The protein-export chaperone SecB presents a mixed surface at this site: nonpolar and aromatic side chains, mostly on helices, lie among charged and hydrogen-bonding groups. A binder, here a nanobody, has to cover the nonpolar patches without stranding their polar neighbours away from water.

The SecB sequence is: MTNGNGTPPEAAPPPQLNVLAQYTKDLSFENPNAPASLAPQPQQPAINIQINVGAKALAENEYEVTLSIEGKAEGASSLIFSFELQYAGVFRIVNVPQENLHPLVMIECPRLLFPFAREIIATAVRDGGFPPLMLDPVDFVGLYRQNMDRQAAEAQQASPN

The starting nanobody is: EVQLVESGGGVVQPGGSLRLSCAASGFTISGAVMYWYRQAAGIERELIAAILGLLPPTYVDSVKGRFTISRDNSENTMYLQMNSLRAEDTGLYYCARVKGIFPDKDEKIELIWGQGTLVTVSS

Predicted structure:
Amino acid sequence: MTNGNGTPPEAAPPPQLNVLAQYTKDLSFENPNAPASLAPQPQQPAINIQINVGAKALAENEYEVTLSIEGKAEGASSLIFSFELQYAGVFRIVNVPQENLHPLVMIECPRLLFPFAREIIATAVRDGGFPPLMLDPVDFVGLYRQNMDRQAAEAQQASPN
Amino acid sequence: EVQLVESGGGVVQPGGSLRLSCAASGFTISGAVMYWYRQAAGIERELIAAILGLLPPTYVDSVKGRFTISRDNSENTMYLQMNSLRAEDTGLYYCARVKGIFPDKDEKIELIWGQGTLVTVSS
Repeated sequence: MTNGNGTPPEAAPPPQLNVLAQYTKDLSFENPNAPASLAPQPQQPAINIQINVGAKALAENEYEVTLSIEGKAEGASSLIFSFELQYAGVFRIVNVPQENLHPLVMIECPRLLFPFAREIIATAVRDGGFPPLMLDPVDFVGLYRQNMDRQAAEAQQASPN
Repeated sequence: EVQLVESGGGVVQPGGSLRLSCAASGFTISGAVMYWYRQAAGIERELIAAILGLLPPTYVDSVKGRFTISRDNSENTMYLQMNSLRAEDTGLYYCARVKGIFPDKDEKIELIWGQGTLVTVSS
């Protein structure tokens, strides 16, 4: 049994993540039934939010991650408002083994973007004449797991066996 | 071969503490996204904590402030320190690791599980 009497294990350089840029790629807000939409609603509006994370490699160790958030507020018979935001950042990630990159990019990078996206949406809704919509914190670990489960189910349906 | 082996489970009274270990082999845990799950009898596994590559760990609300996830890169081992244990914390505790290469549209994301360690909280 050898206890490494030669060279002791050398510590790997630590992983690093740097945010090189952040920006809005697309933002829209619709209030198509204004001014009637601003009247008191007989029931609390139903709010539906969809969140997606996308990413692409720009260069070695550089990735653009886009956090896409879509929302609709619907009354009993009509749309009250809707919005769409694509908020992105460019990240440099080094000293991460390749097999660990996908969850890091798809979980950790959007976690860093979300507070800014949340404020942009809250401001857009407030400027639309409504109380600001403050999105709840997003569980990006859970979102990633749901995407994994969906991908596995789609692979089973698409595979000819 | 990638393997995860949990240990440290046992029987403890309410209010007590346990430290679970997840020893990893076949890959380096530094920078890896890894999970702790628990499964009570008759219930689906639930994610309770995640340790991330670079950002602070995340926890579900039911364990925040009581559980702490950590890792020791020199021992290639992840830990779950469980304090102020309650009866509802009883269950089988699993560690898991997510593997995925980026960018690779066709690369399958792989979730690798340990065998679990039993935690029983009873008076």

All structures and binding outcomes here are computer predictions, not measurements. Residues are numbered sequentially along each chain, not by an antibody scheme. Substitutions are always in the nanobody, and each candidate is compared with the baseline, the best design up to that point.

The first candidate is G53L+L55G+I109D. In CDR2, Gly53 and Leu55 make backbone hydrogen bonds to SecB Glu108, and Leu55 also lies against that glutamate and target Arg111 and Leu112. In CDR3, Ile109 rests on target His102, Tyr144 and Met148. The combination is predicted to bind far better and becomes the baseline.

Both CDR2 positions keep their bonds, while Leu53 reaches target Pro15 and Leu104 and Gly55 gives up the leucine's packing. Asp109 keeps the isoleucine's neighbours and adds hydrogen bonds to SecB His102 and Tyr144. Glycine may let CDR2 turn with less strain, but the gain cannot be assigned to one substitution.

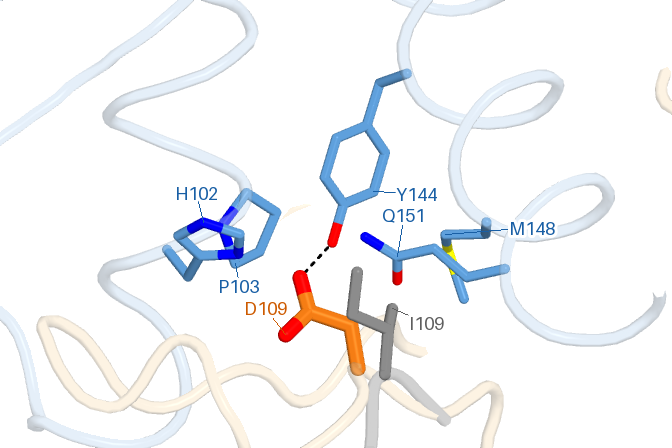
I109D is shown with the old side chain in gray, the new one in orange, and SecB His102, Tyr144 and Met148 among the target residues in blue. Throughout, dashed lines are the polar contacts of just the one model drawn; the text follows the consensus of the predictions, so the two can differ.

L53G+F102P+D109I restores two starting residues and places a proline in CDR3. Leu53 and Asp109 have the contacts just described, while binder Phe102 spreads over SecB Ala55, Lys56, Ala57, Tyr63, Leu101 and His102. This set is computed to be favorable and is carried forward.

Pro102 only grazes target His102, and Gly53 retains just its backbone bond. Ile109 loses the aspartate's hydrogen bonds but gains packing and a backbone bond with SecB Gln151. The lost aromatic contacts make the improvement hard to explain, though proline may help hold the loop in shape. Evidently Leu53 and Asp109 are dispensable in this setting.

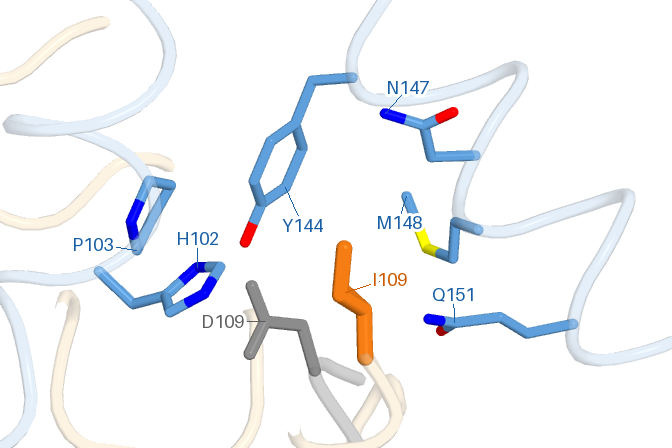
D109I appears beside SecB His102, Tyr144, Met148 and Gln151.

Y35F removes the hydroxyl from a CDR1 tyrosine that now only brushes SecB Ile107 and Tyr144. The candidate outperforms the baseline in silico and replaces it. Phe35 makes light contact with target Val141, and binder Ala50 settles against the same valine. A plain ring probably suits this largely nonpolar patch because it has no hydroxyl needing a partner.

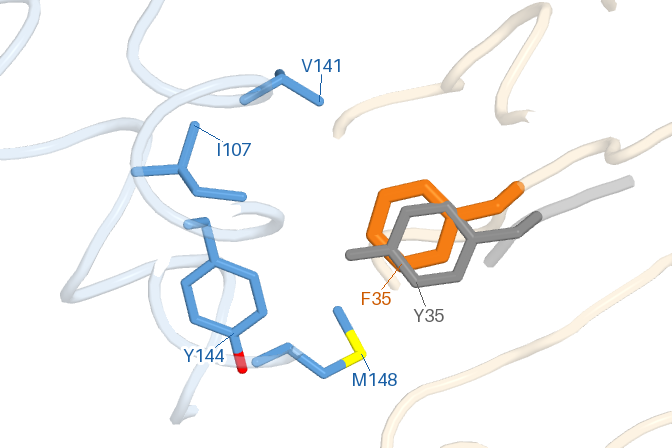
Y35F is drawn with target Ile107, Val141, Tyr144 and Met148.

P103Y+D104P+E107S alters CDR3. Binder Pro103 sits against SecB Tyr63, Leu101, His102 and Val105, Asp104 meets target Lys56 and Ala57, and Glu107 skims target Gln151. Predicted binding is far worse. Tyr103 keeps only target Tyr63 and Leu101, although Pro104 extends to target Ala55 and Tyr63 and Ser107 makes a backbone bond to Gln151. These additions may not repay the lost helix packing, and moving a proline along the loop could strain it.

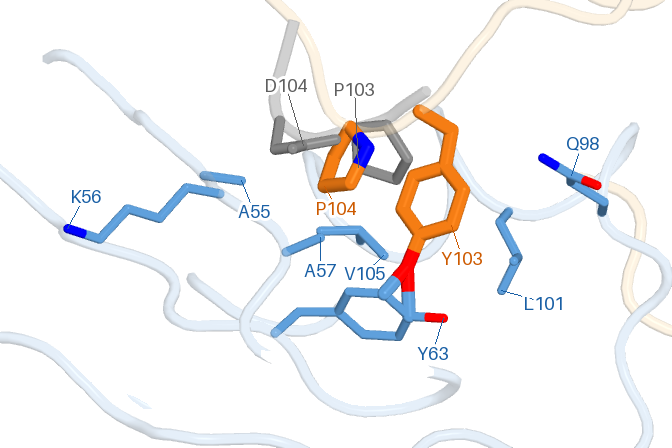
P103Y+D104P is shown near SecB Ala55, Lys56, Ala57, Tyr63 and Leu101.

V98L lengthens a CDR3 side chain that fits against SecB Pro103 and Tyr144. It is computed to be strongly unfavorable, and the nanobody can no longer be placed reliably on the target. Since both residues are hydrophobic, the likely problem is shape: leucine reaches farther than this space seems to allow.

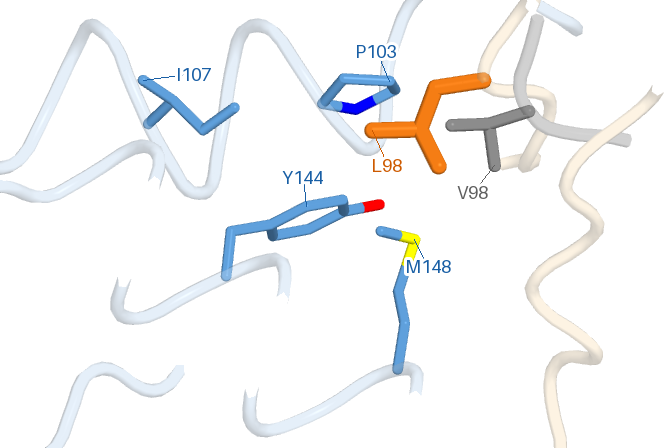
V98L appears with target Pro103, Ile107, Tyr144 and Met148.

A32R+A50V+L111F enlarges one residue in each CDR. Binder Ala32 contacts SecB Asn100, Ala50 contacts target Val141, and Leu111 contacts target Met148. The candidate underperforms by a wide margin in silico and yields no dependable bound structure. Crowding is plausible, but any of the three could be responsible.

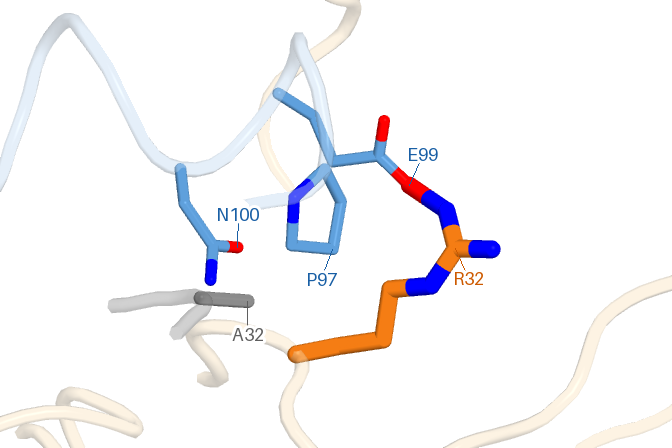
A32R is drawn beside SecB Pro97, Glu99 and Asn100.

L52F+P102T+P103L changes Leu52, which lies against SecB Glu108, and both CDR3 prolines, which face the patch around target His102. It is predicted to bind far worse, with a binding geometry too uncertain to read. Removing the prolines may loosen CDR3, or phenylalanine may crowd the place where CDR2 meets the glutamate.

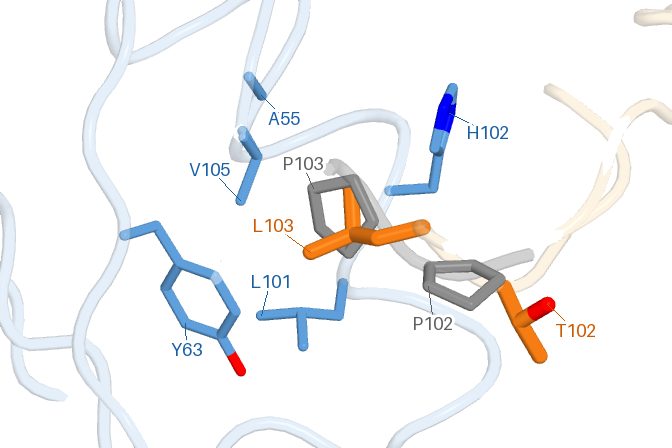
P102T+P103L is shown with target Tyr63, Leu101, His102 and Val105.

S30T adds a methyl group to a CDR1 serine in marginal contact with SecB Pro13, Pro15, Pro97 and Asn100. Predicted binding is essentially unchanged, so the baseline keeps serine. Thr30 rests on target Pro15 and makes a backbone hydrogen bond to Asn100, which suggests that closer contact at this edge is tolerated but worth little.

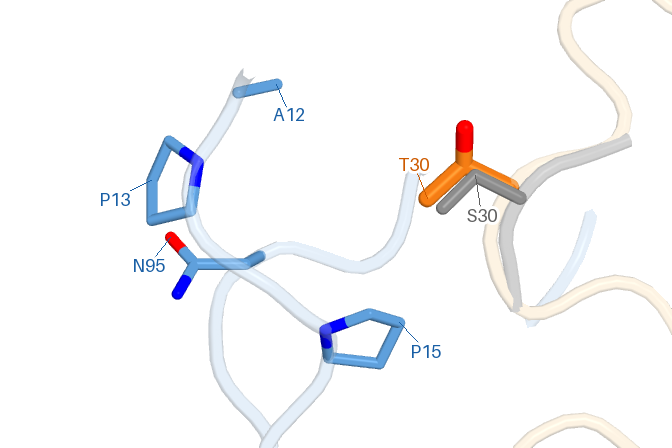
S30T appears near SecB Ala12, Pro13, Pro15 and Asn95.

F27L+S30F+L111R replaces the same serine, along with Phe27, which grazes SecB Glu99 and Asn100, and Leu111, which covers target Met148. The set is computed to be highly unfavorable, and no trustworthy pose emerges. A charge beside the methionine or a bulky ring in CDR1 could each be costly, but their effects are not separated.

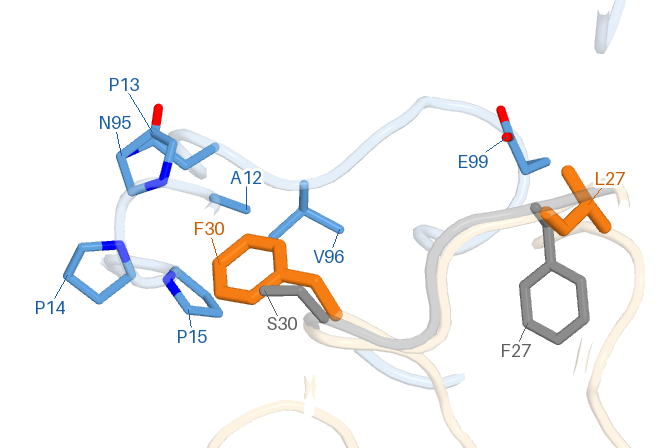
F27L+S30F is overlaid on the baseline pose, with target Pro13, Pro15, Val96 and Glu99.

V33I+L54D+G55L spans CDR1 and CDR2. Val33 touches SecB Pro103, Leu54 nestles among target Pro15, Gln16, Leu17 and Leu104, and the backbones of Leu54 and Gly55 bond to target Glu108. The candidate is predicted to bind much worse, and its placement is unresolved. Aspartate is a reasonable suspect, since it would bring negative charge into a mostly nonpolar patch beside a glutamate, though the other substitutions may contribute.

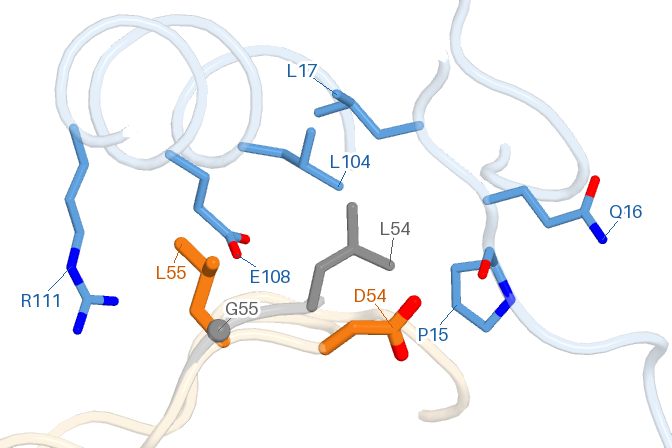
L54D+G55L is superimposed on the baseline pose, near SecB Pro15, Leu17, Leu104 and Glu108.

In G31E+A32L+P103L, the outgoing Gly31 lightly touches SecB Pro15, Val96, Asn100 and Leu104, Ala32 leans on that asparagine, and binder Pro103 occupies the patch between target Tyr63 and Val105. This candidate underperforms heavily in silico.

Leu103 keeps the proline's partners, Glu31 meets target Pro15 and makes a backbone bond to Asn100, and Leu32 adds target Glu99. However, the nanobody shifts, its Thr28 loses SecB Pro97 and Asn100, and its Leu54 leaves Pro15. The larger CDR1 residues may be levering their neighbours away.

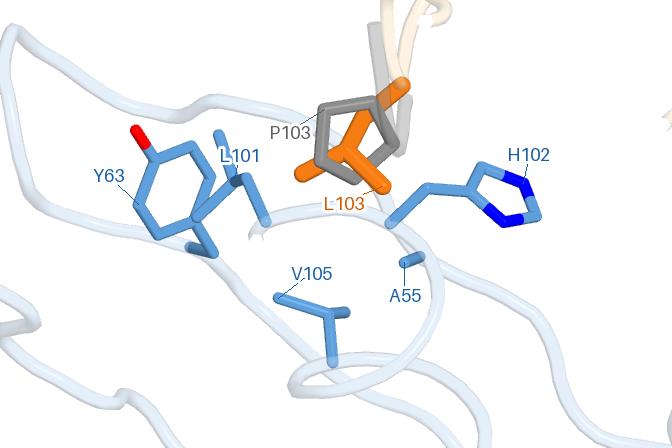
P103L is drawn with target Tyr63, Leu101, His102 and Val105.

T28N+S30L+E107Y replaces Thr28, which lies on SecB Pro97 and bonds through its backbone to Asn100, together with the loosely engaged Ser30 and Glu107. It is predicted to bind worse. Asn28 preserves the threonine's contacts, and Leu30 engages target Pro15, Pro97 and Asn100, while Tyr107 finds no stable partner. The contacts do not readily explain the decline.

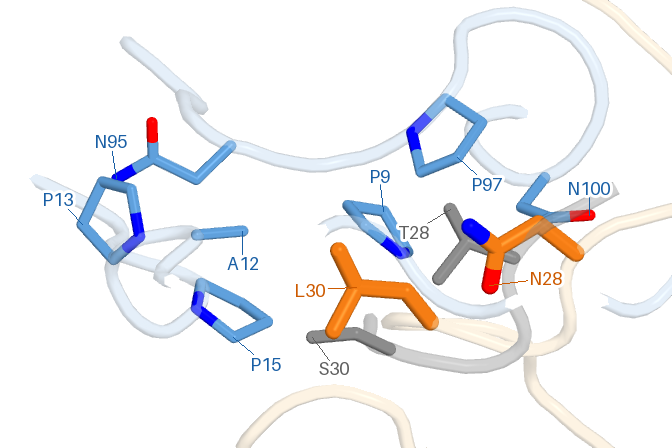
T28N+S30L appears beside SecB Pro13, Pro15, Pro97 and Asn100.

F35R exchanges the ring that brushes SecB Val141 for a long, positively charged side chain. The substitution is computed to be very unfavorable and leaves no reliable model of the complex. Arginine would probably have to shed water against a nonpolar surface, with target Arg145 nearby. That reading also fits the preference for phenylalanine over tyrosine.

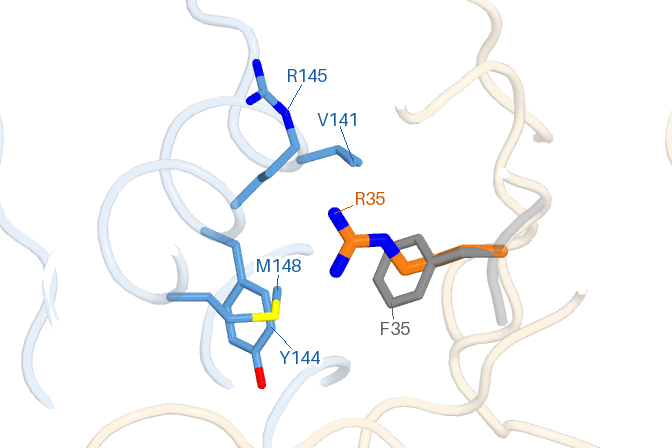
F35R is laid onto the baseline pose, with target Val141, Tyr144, Arg145 and Met148.

S30G+G31K+I109P changes the CDR1 pair that skims SecB Pro15 and Asn100, plus Ile109, which covers target His102, Tyr144 and Met148 and makes a backbone bond to Gln151. Predicted binding is much worse. Pro109 keeps the packing but loses the bond, perhaps because proline constrains the backbone and lacks an amide hydrogen. Gly30 has no lasting contact, Lys31 touches target Pro15, and binder Thr28 and Ala32 both lose SecB Asn100. Either loop could account for the drop.

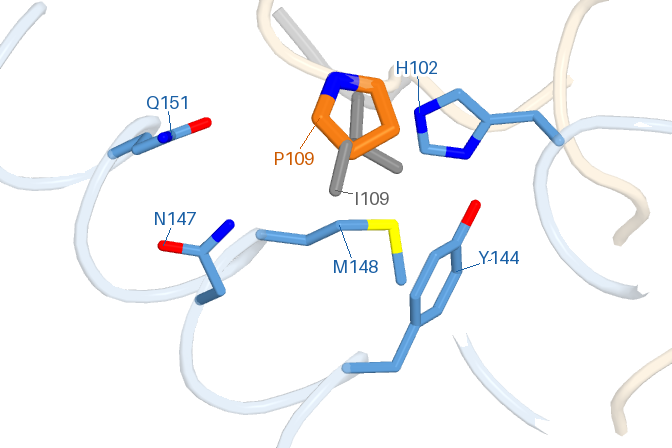
I109P is shown with SecB His102, Tyr144, Met148 and Gln151.

V98A shortens the valine that sits against SecB Pro103 and Tyr144. It performs about the same in silico, and valine stays. Ala98 still reaches both target residues, while binder Phe35 now packs against target Val141 and Tyr144, possibly compensating for the lost bulk. Taken with V98L, this suggests a position that has an upper size limit but need not be filled completely.

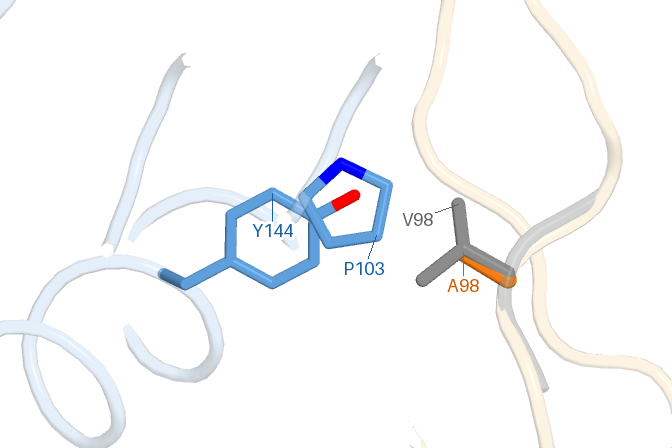
V98A is drawn next to target Pro103 and Tyr144.

The best design overall is the third candidate, which differs from the start by Y35F+L55G+F102P. It is predicted to bind far better than the starting nanobody, and its interface is modelled with confidence.

Its sequence is: EVQLVESGGGVVQPGGSLRLSCAASGFTISGAVMFWYRQAAGIERELIAAILGLGPPTYVDSVKGRFTISRDNSENTMYLQMNSLRAEDTGLYYCARVKGIPPDKDEKIELIWGQGTLVTVSS

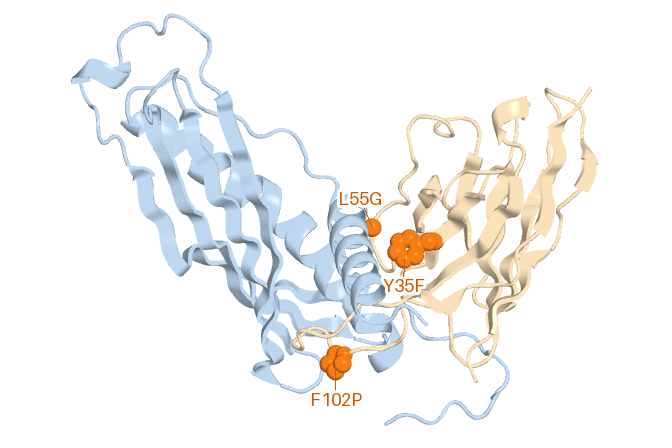
The final complex shows SecB in pale blue and the nanobody in pale orange, with the Y35F+L55G+F102P side chains as orange spheres.

Against this site, the predictions favor a binder that meets polar groups largely with its backbone and covers nonpolar patches with closely sized side chains. In CDR2, Gly53, Leu54 and Gly55 offer backbone bonds to SecB Glu108, while the leucine fills the patch around target Leu17. CDR1 does best with small residues at 31 and 32, Thr28 within reach of target Asn100, and a nonpolar ring at 35. In CDR3, the favored arrangement has Arg97 bonding to SecB Glu99 and Asn100, valine or alanine at 98, prolines at 102 and 103, and hydrophobic Ile109 and Leu111 over target Met148.

The clearest things to avoid in the binder are arginine at 35 and leucine at 98, each tested alone. Combined substitutions also argue, less directly, against bulk at 31 and 32, charge at 54 or 111, proline at 109, and replacing the proline at 103. Added contacts alone are a poor guide to predicted binding, especially when they displace existing ones.